# Reading an antibody interface with profilin

## The starting design

The starting design is an antibody Fv modelled against two helices and an adjoining loop of profilin, a small actin-binding protein.

Target sequence: MSHLQNLLLDALLGTKHVDSAALINIQEQTVCVASPGFNIMPTDVRTLVNGYAKNPLQARREGLYFKEKDYRCVRADESSLYAKNENGGVIIVKTHLYLIVATYNESMFPSVCVEATEKLGEYLRKKGN

Starting design: VH: QVQLVQSGAEVKKPGSSVKVSCKASGGTILFYAVHWVRQAPGQGLEYLGYIHPFIDHTNYNEKFKGRVTITADKSTSTAYMELSSLRSEDTAVYYCARTGTSYSGYSILYWGQGTMVTVSS VL: DVVMTQSPLSLPVTLGQPASISCRSSQSLVASNGDILLYWFQQRPGQSPRRLIYKGSNRDSGVPDRFSGSGSGTDFTLKISRVEAEDVGVYYCMQDYQELDTFGQGTKLEIK

Predicted starting complex, target first:
Amino acid sequence: MSHLQNLLLDALLGTKHVDSAALINIQEQTVCVASPGFNIMPTDVRTLVNGYAKNPLQARREGLYFKEKDYRCVRADESSLYAKNENGGVIIVKTHLYLIVATYNESMFPSVCVEATEKLGEYLRKKGN
Amino acid sequence: QVQLVQSGAEVKKPGSSVKVSCKASGGTILFYAVHWVRQAPGQGLEYLGYIHPFIDHTNYNEKFKGRVTITADKSTSTAYMELSSLRSEDTAVYYCARTGTSYSGYSILYWGQGTMVTVSS
Amino acid sequence: DVVMTQSPLSLPVTLGQPASISCRSSQSLVASNGDILLYWFQQRPGQSPRRLIYKGSNRDSGVPDRFSGSGSGTDFTLKISRVEAEDVGVYYCMQDYQELDTFGQGTKLEIK
């Protein structure tokens, strides 16, 4: 379990365009694994799982509030939410079991971060996760 | 143990192309970058570029942009490097290398045995 | 591009004596999380390179403890506390701070 979860984080961090990443278990509302220094608080987990993951229209109307920062929604649908501000961005991808959360900063290519996160979501969904 | 086995030595004429293969065993390349590095006789290491097979993302050293193409076949765990418009100064040993994991750093760790490419008329 | 500069380029050493190889980068190699994205490789004659040190100071598995890496920012050092005959070869530093890696010129270690 944790070996596979670390392997999946390696796929994101190894692109060099993901600053922080984590897997959140949707049912348990817990952080399964997170990159060093990426501290996702229980309130952030609840907001993502109970709010934006269930109702992406909320992000379109209000943007995303995450880790005490505001992000403007670039796009949101049933499986993914991408939001950014002047300092970086956040991509959140929903699978059957997990939310995949990844961030990028101003020195990184947003398209690589977003694509890698969405491809990881597709990979997990194909495996029934 | 991860092992990278490269295709055999090649002798090429100027203006032609070469494609070197790099097959991984004992581990996958799907989630890890594969880098290509060359070394001319008696010279240091020169970086060519990489591929991240999971997202099919590539980037190349500007010196070789337009002549180098790096690809991967995820199903056979094999990476390829093709260098076109060969010149005599492209004579070198070409190495593939795979990155380590979070436990050993995210940078180059495993190296292939090298493939000698000789460009002569 | 980050330029990596090694010194000396040639290092003759007496068996059993210490050796020190310097590497300088044209910009800081410290990532936002504090990691030092500097790596050391050994290439013995006729062989592929072998990684010795990752993230500035961490020895890879199977690397003897006589090898140590140090430094931060732009100045880095590889030390061999007591040179052995098997240490003959060329040593390279490499940066992995940028998307594309770059190597130093190499330091050839020889026994006097």

Numbering runs sequentially along each chain and follows no antibody scheme. Heavy-chain F31, Y32, H52, S102, Y103 and Y106 line the target's N-terminal helix, several of them gathering around target D10. Heavy-chain F54 and I55 lie against the C-terminal helix. Light-chain D96, E99 and S32 make polar contacts with target K16, H17 and D19, respectively.

All structures and effects described here come from computational prediction, and none has been confirmed by experiment. Each variant is made from and compared with the parent sequence, the best design up to that point.

## Around target D10 and K16

Q: What does heavy-chain Y32D, in CDR-H1, do to predicted binding?

A: The variant is predicted to bind far worse and is set aside. The tyrosine rests against target D10, whereas the aspartate variant cannot be placed reliably, so its contacts are unknown. Losing the ring and bringing a negative charge close to D10 are both plausible causes.

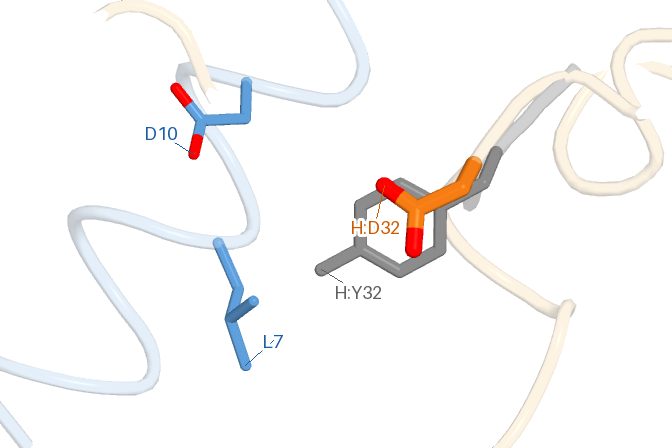
Heavy-chain Y32D beside target L7 and D10, with the old side chain gray, the new one orange and target residues blue. Throughout, dashed lines are the polar contacts of just the one model drawn; the text goes by what most predictions agree on, which may be fewer bonds.

Q: How does light-chain D96P, in CDR-L3, compare with the parent sequence?

A: Predicted affinity is about the same, and D96 stays. Proline keeps the backbone hydrogen bond to target K16 but gives up the salt bridge, and heavy-chain Y103 loses its hydrogen bond to target N6. The salt bridge appears dispensable in this setting.

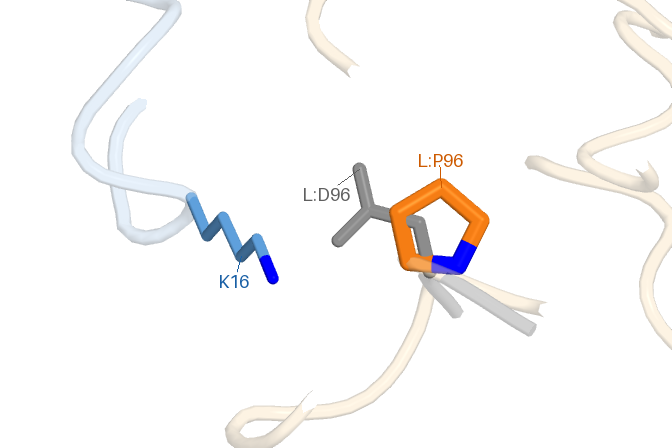
Light-chain D96P beside target K16.

Q: What follows from heavy-chain Y106E, in CDR-H3?

A: The variant is predicted to bind about as well, so the parent sequence stands. Tyrosine hydrogen-bonds to target D10 and lies against D10 and L13, while glutamate only grazes L13. The contacts do not explain why this loss costs so little.

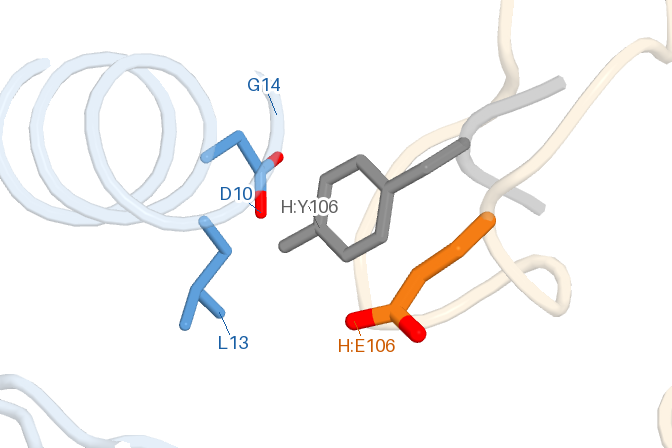
Heavy-chain Y106E with target D10, L13 and G14.

## CDR-L3 and target H17

Q: How does the shorter acid of light-chain E99D fare?

A: Predicted affinity increases greatly, and this variant becomes the parent sequence. Both acids hydrogen-bond to target H17, although aspartate gives up glutamate's packing against it. Heavy-chain S102 and Y103 also lose their hydrogen bonds to target D10 and N6. These losses cannot account for the gain, but a side chain shorter by one methylene may hold its carboxylate at H17 with less strain.

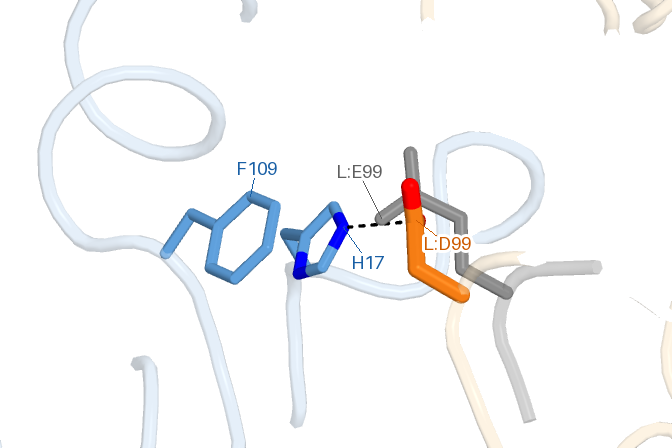
Light-chain E99D with target H17 and F109.

Q: What happens with valine at the same position, in light-chain D99V?

A: This is a far poorer predicted binder, and D99 is kept. Valine's side chain cannot hydrogen-bond and scarcely reaches target H17. Heavy-chain S102 regains its hydrogen bonds to target D10 without rescuing the variant, which suggests that the polar contact at H17 matters more.

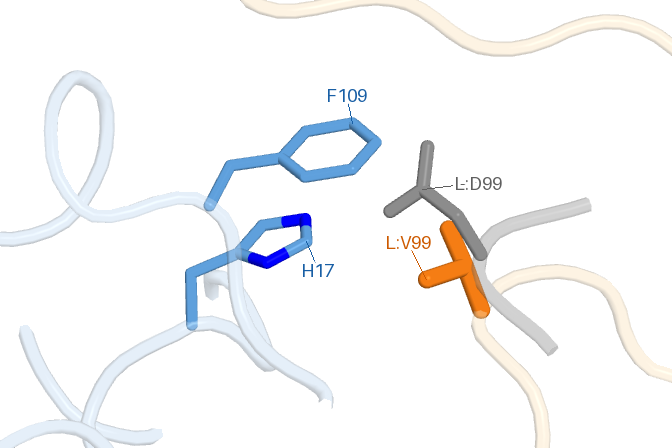
Light-chain D99V with target H17 and F109.

## CDR-H2 and CDR-H1

Q: What is the effect of heavy-chain N59L, in CDR-H2?

A: Predicted affinity decreases sharply, so N59 remains. Neither residue makes a lasting contact with the target, and heavy-chain S102 even gains a backbone hydrogen bond to target D10. The contacts leave the result unexplained, though the polar amide may help shape the antibody's own binding surface.

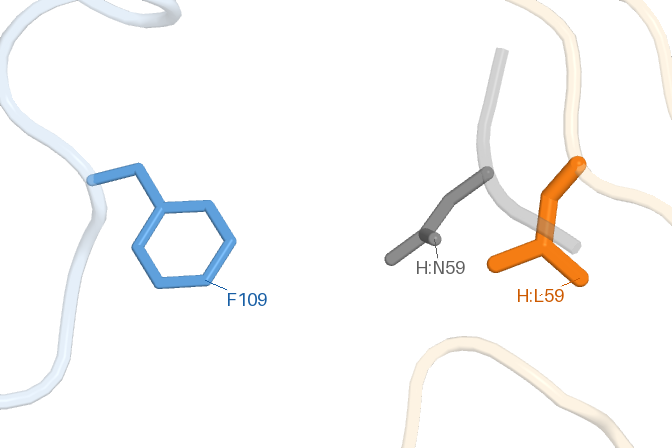
Heavy-chain N59L shown with target F109.

Q: How does heavy-chain Y32L, in CDR-H1, turn out?

A: Predicted binding is essentially unchanged, and Y32 stays. In the parent sequence, tyrosine now lies against target L7 and D10 and hydrogen-bonds to D10. Leucine keeps only the packing on D10, while contacts shift elsewhere, including a new hydrogen bond from heavy-chain Y106 to the backbone of target L9. Read alongside Y32D, this suggests that uncharged bulk matters more here than the hydroxyl.

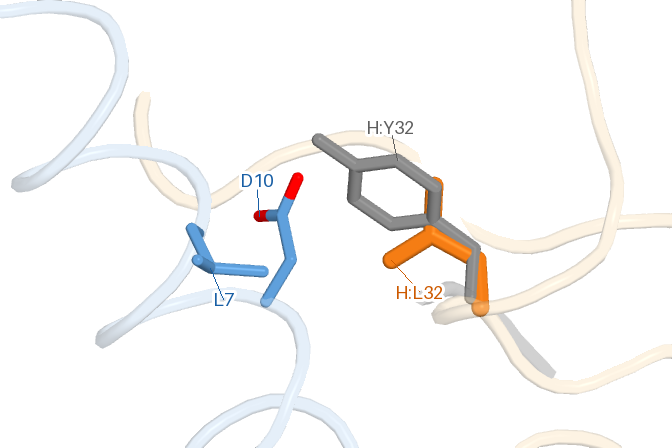
Heavy-chain Y32L with target L7 and D10.

## Target K16 and the helix before it

Q: What does the charge reversal of light-chain D96K do?

A: The variant is predicted to bind worse and is not carried forward. The salt bridge to target K16 gives way to packing and a backbone hydrogen bond with the same residue. Since neutral proline is tolerated in the earlier parent sequence, repulsion between the two lysines is a likelier cause than the missing salt bridge alone.

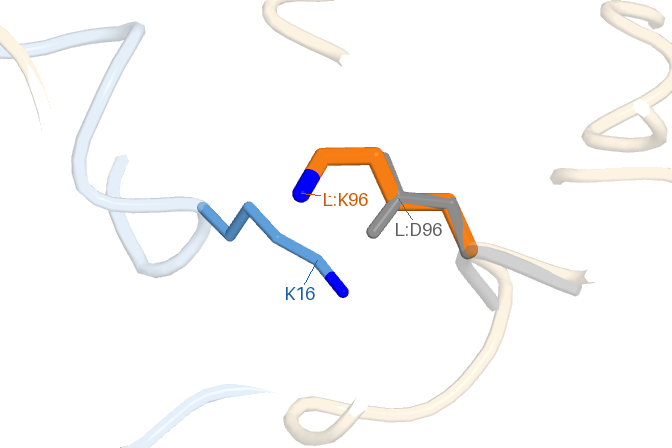
Light-chain D96K beside target K16.

Q: How does a different ring, in heavy-chain Y106H, compare?

A: Predicted affinity holds about level, and Y106 is retained. Histidine preserves the hydrogen bond to target D10 and the packing against target L13 and G14. It stops packing against D10 but adds a hydrogen bond to the backbone of target L9. With glutamate also tolerated, this position looks permissive.

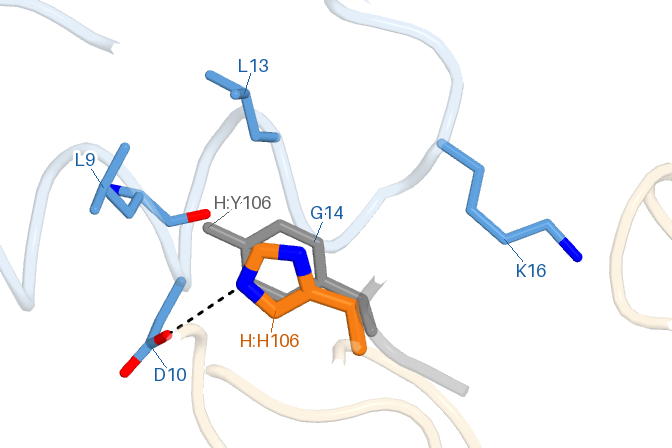
Heavy-chain Y106H with target L9, D10, L13, G14 and K16.

## The target's C-terminal helix and H17

Q: What is the result of heavy-chain F54G, in CDR-H2?

A: The variant is a much poorer predicted binder, so F54 stays. The phenyl ring sits among target A11, K119, L120 and Y123, spanning both helices, whereas glycine only brushes K119. A new contact between heavy-chain L30 and target Y123 does not compensate. Lost hydrophobic packing is the likely cause, and glycine may also loosen the loop.

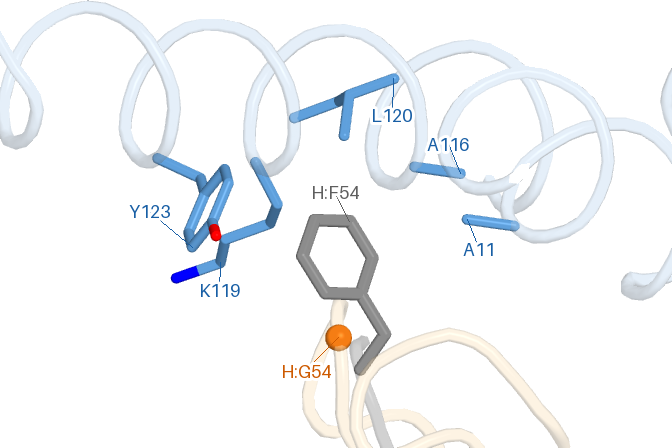
Heavy-chain F54G with target A11, A116, K119, L120 and Y123.

Q: Where does light-chain D99T stand against the parent sequence?

A: Predicted affinity decreases, and aspartate keeps its place. Threonine rests against target H17 but does not make the hydrogen bond. Its neutral hydroxyl, on a branched side chain, seems an inadequate substitute for the carboxylate.

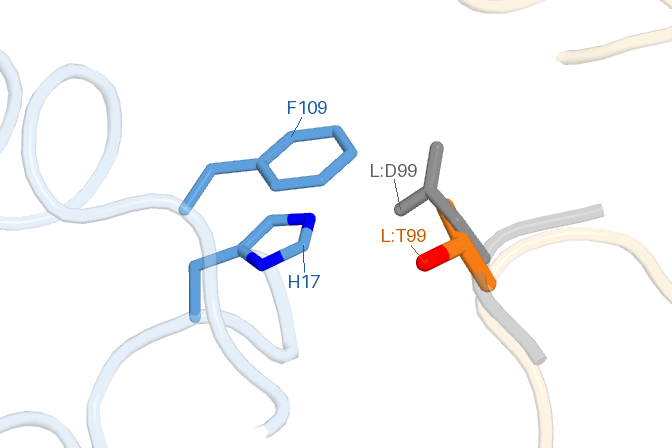
Light-chain D99T with target H17 and F109.

Q: What comes of heavy-chain H57L, in CDR-H2?

A: The variant is predicted to bind much worse, and H57 is kept. Histidine lies against target V112, while leucine makes only glancing contact. A hydrophobic partner might seem to suit valine, but the flat ring apparently fits this spot better than a branched chain.

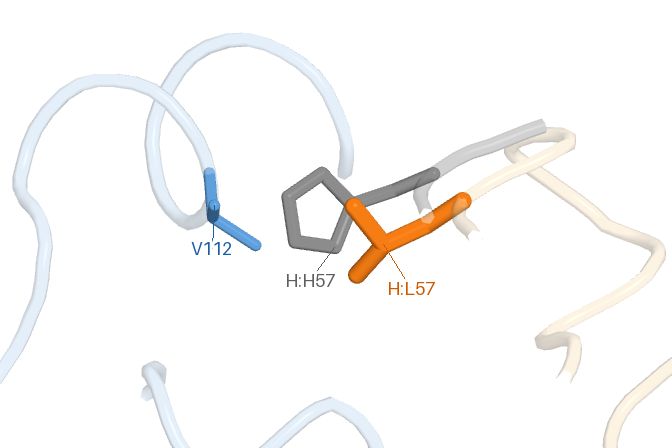
Heavy-chain H57L beside target V112.

## CDR-H3 and CDR-L3

Q: How does heavy-chain S102Y, in CDR-H3, affect the design?

A: The variant is a better predicted binder and becomes the parent sequence. Serine has only marginal contact with target D10 at this stage, whereas tyrosine reaches target L9, L13 and P36. Covering this hydrophobic patch probably supplies the gain. Other contacts shift too, with heavy-chain I55 meeting target E115 and heavy-chain Y106 hydrogen-bonding to the backbone of target L9.

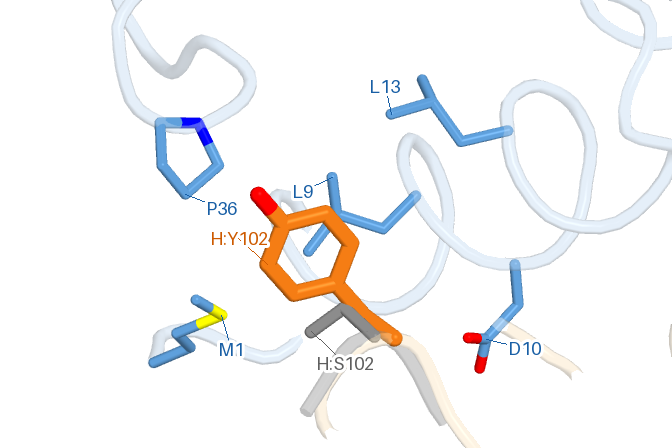
Heavy-chain S102Y with target M1, L9, D10, L13 and P36.

Q: How does light-chain D99F, in CDR-L3, fare?

A: Predicted affinity decreases steeply, and the mutation is dropped. Aspartate now packs against target H17 and F109 as well as hydrogen-bonding to H17. Phenylalanine touches target H17, S107 and M108 but loses that bond, and heavy-chain Y106 loses a hydrogen bond to target D10. As with valine and threonine, packing does not appear to replace the polar interaction.

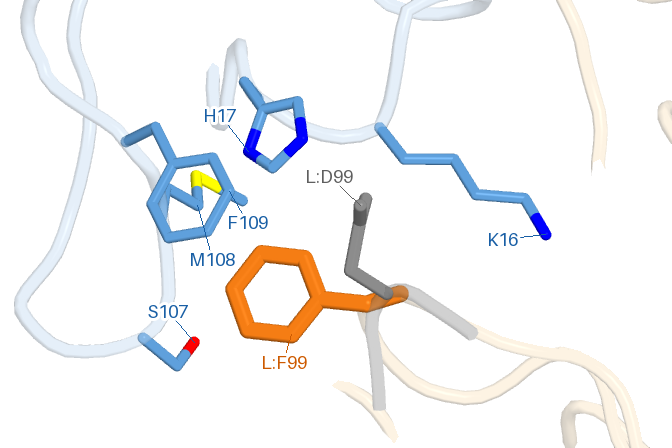
Light-chain D99F with target K16, H17, S107, M108 and F109.

## CDR-H2 near target T15 and H17

Q: What does heavy-chain H52L do to predicted binding?

A: The variant is predicted to bind better and is carried forward as the parent sequence. Both side chains rest against target T15. Elsewhere, heavy-chain I55 and T101 gain packing with target V112 and D10, respectively, and light-chain D96 gains a backbone hydrogen bond to target K16. Heavy-chain F31 and Y106 lose contacts with D10. Leucine may suit the methyl group of T15 or let neighbouring loops settle, but the contacts single out no cause.

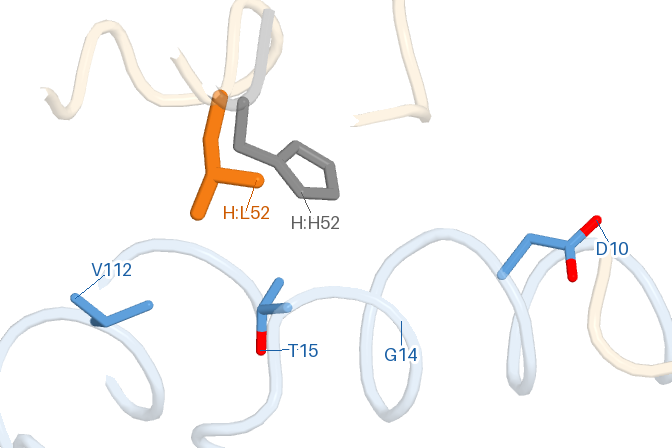
Heavy-chain H52L with target D10, G14, T15 and V112.

Q: What is the effect of the larger ring in heavy-chain Y50W?

A: This is a far poorer predicted binder, so Y50 stays. Tyrosine just brushes target H17, and tryptophan has no consistent target contact. Heavy-chain F54 and I55 lose packing with target Y123 and V112, as does light-chain D96 with target K16. A hydrogen bond from heavy-chain Y103 to target Q5 and a salt bridge from light-chain D101 to K16 do not offset this. The added bulk may push neighbouring residues out of position.

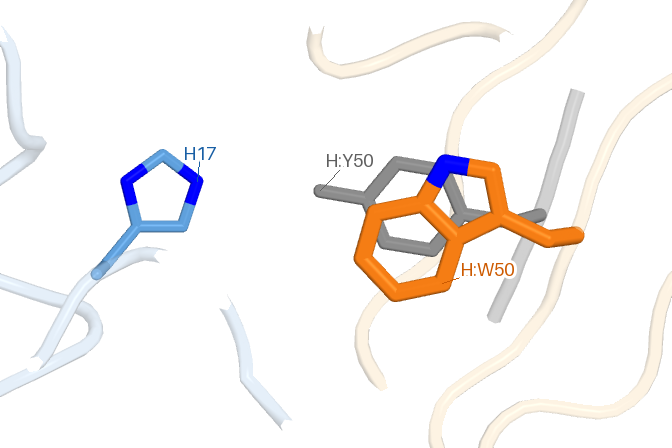
Heavy-chain Y50W beside target H17.

## The whole interface

The best design of the series combines light-chain E99D with heavy-chain S102Y and H52L. It is predicted to bind far better than the starting design, and its interface is modelled with confidence.

Final design: VH: QVQLVQSGAEVKKPGSSVKVSCKASGGTILFYAVHWVRQAPGQGLEYLGYILPFIDHTNYNEKFKGRVTITADKSTSTAYMELSSLRSEDTAVYYCARTGTYYSGYSILYWGQGTMVTVSS VL: DVVMTQSPLSLPVTLGQPASISCRSSQSLVASNGDILLYWFQQRPGQSPRRLIYKGSNRDSGVPDRFSGSGSGTDFTLKISRVEAEDVGVYYCMQDYQDLDTFGQGTKLEIK

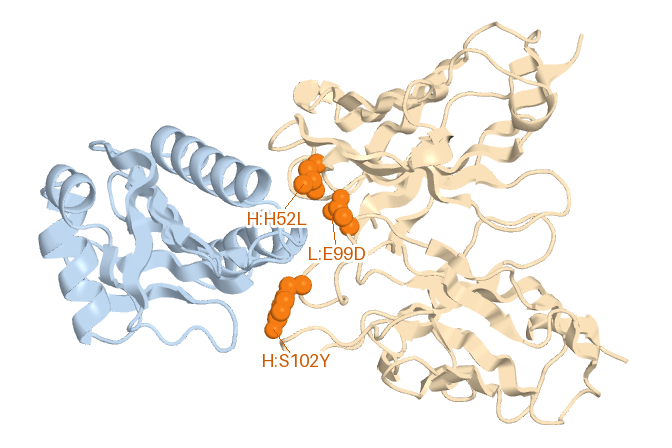
The final complex, with the target pale blue, the binder pale orange and the side chains that differ from the start as orange spheres.

Along the target's C-terminal helix, the predictions favor close packing by CDR-H2. Heavy-chain F54 supplies a large hydrophobic ring against target K119, L120 and Y123, and heavy-chain H57 is preferred to leucine at target V112. Heavy-chain I55 and F31 also contact this helix, although no variant tests them.

Along the N-terminal helix, they favor tyrosine at heavy-chain 102, reaching target L9 and P36, and leucine at heavy-chain 52, against target T15. Heavy-chain 32 suits a bulky, uncharged residue beside target D10, while heavy-chain 106 tolerates quite different side chains.

At the target's K16 and H17 loop, they favor aspartate at light-chain 99 over the longer glutamate and every neutral residue tried. Light-chain 96 accepts aspartate or proline opposite K16.

The predictions argue against an acid at heavy-chain 32, a positive charge at light-chain 96 and removal of the side chain at heavy-chain 54. They also favor keeping heavy-chain Y50 and N59, where the mutations tried sharply lower predicted affinity even though these residues make little or no contact with profilin.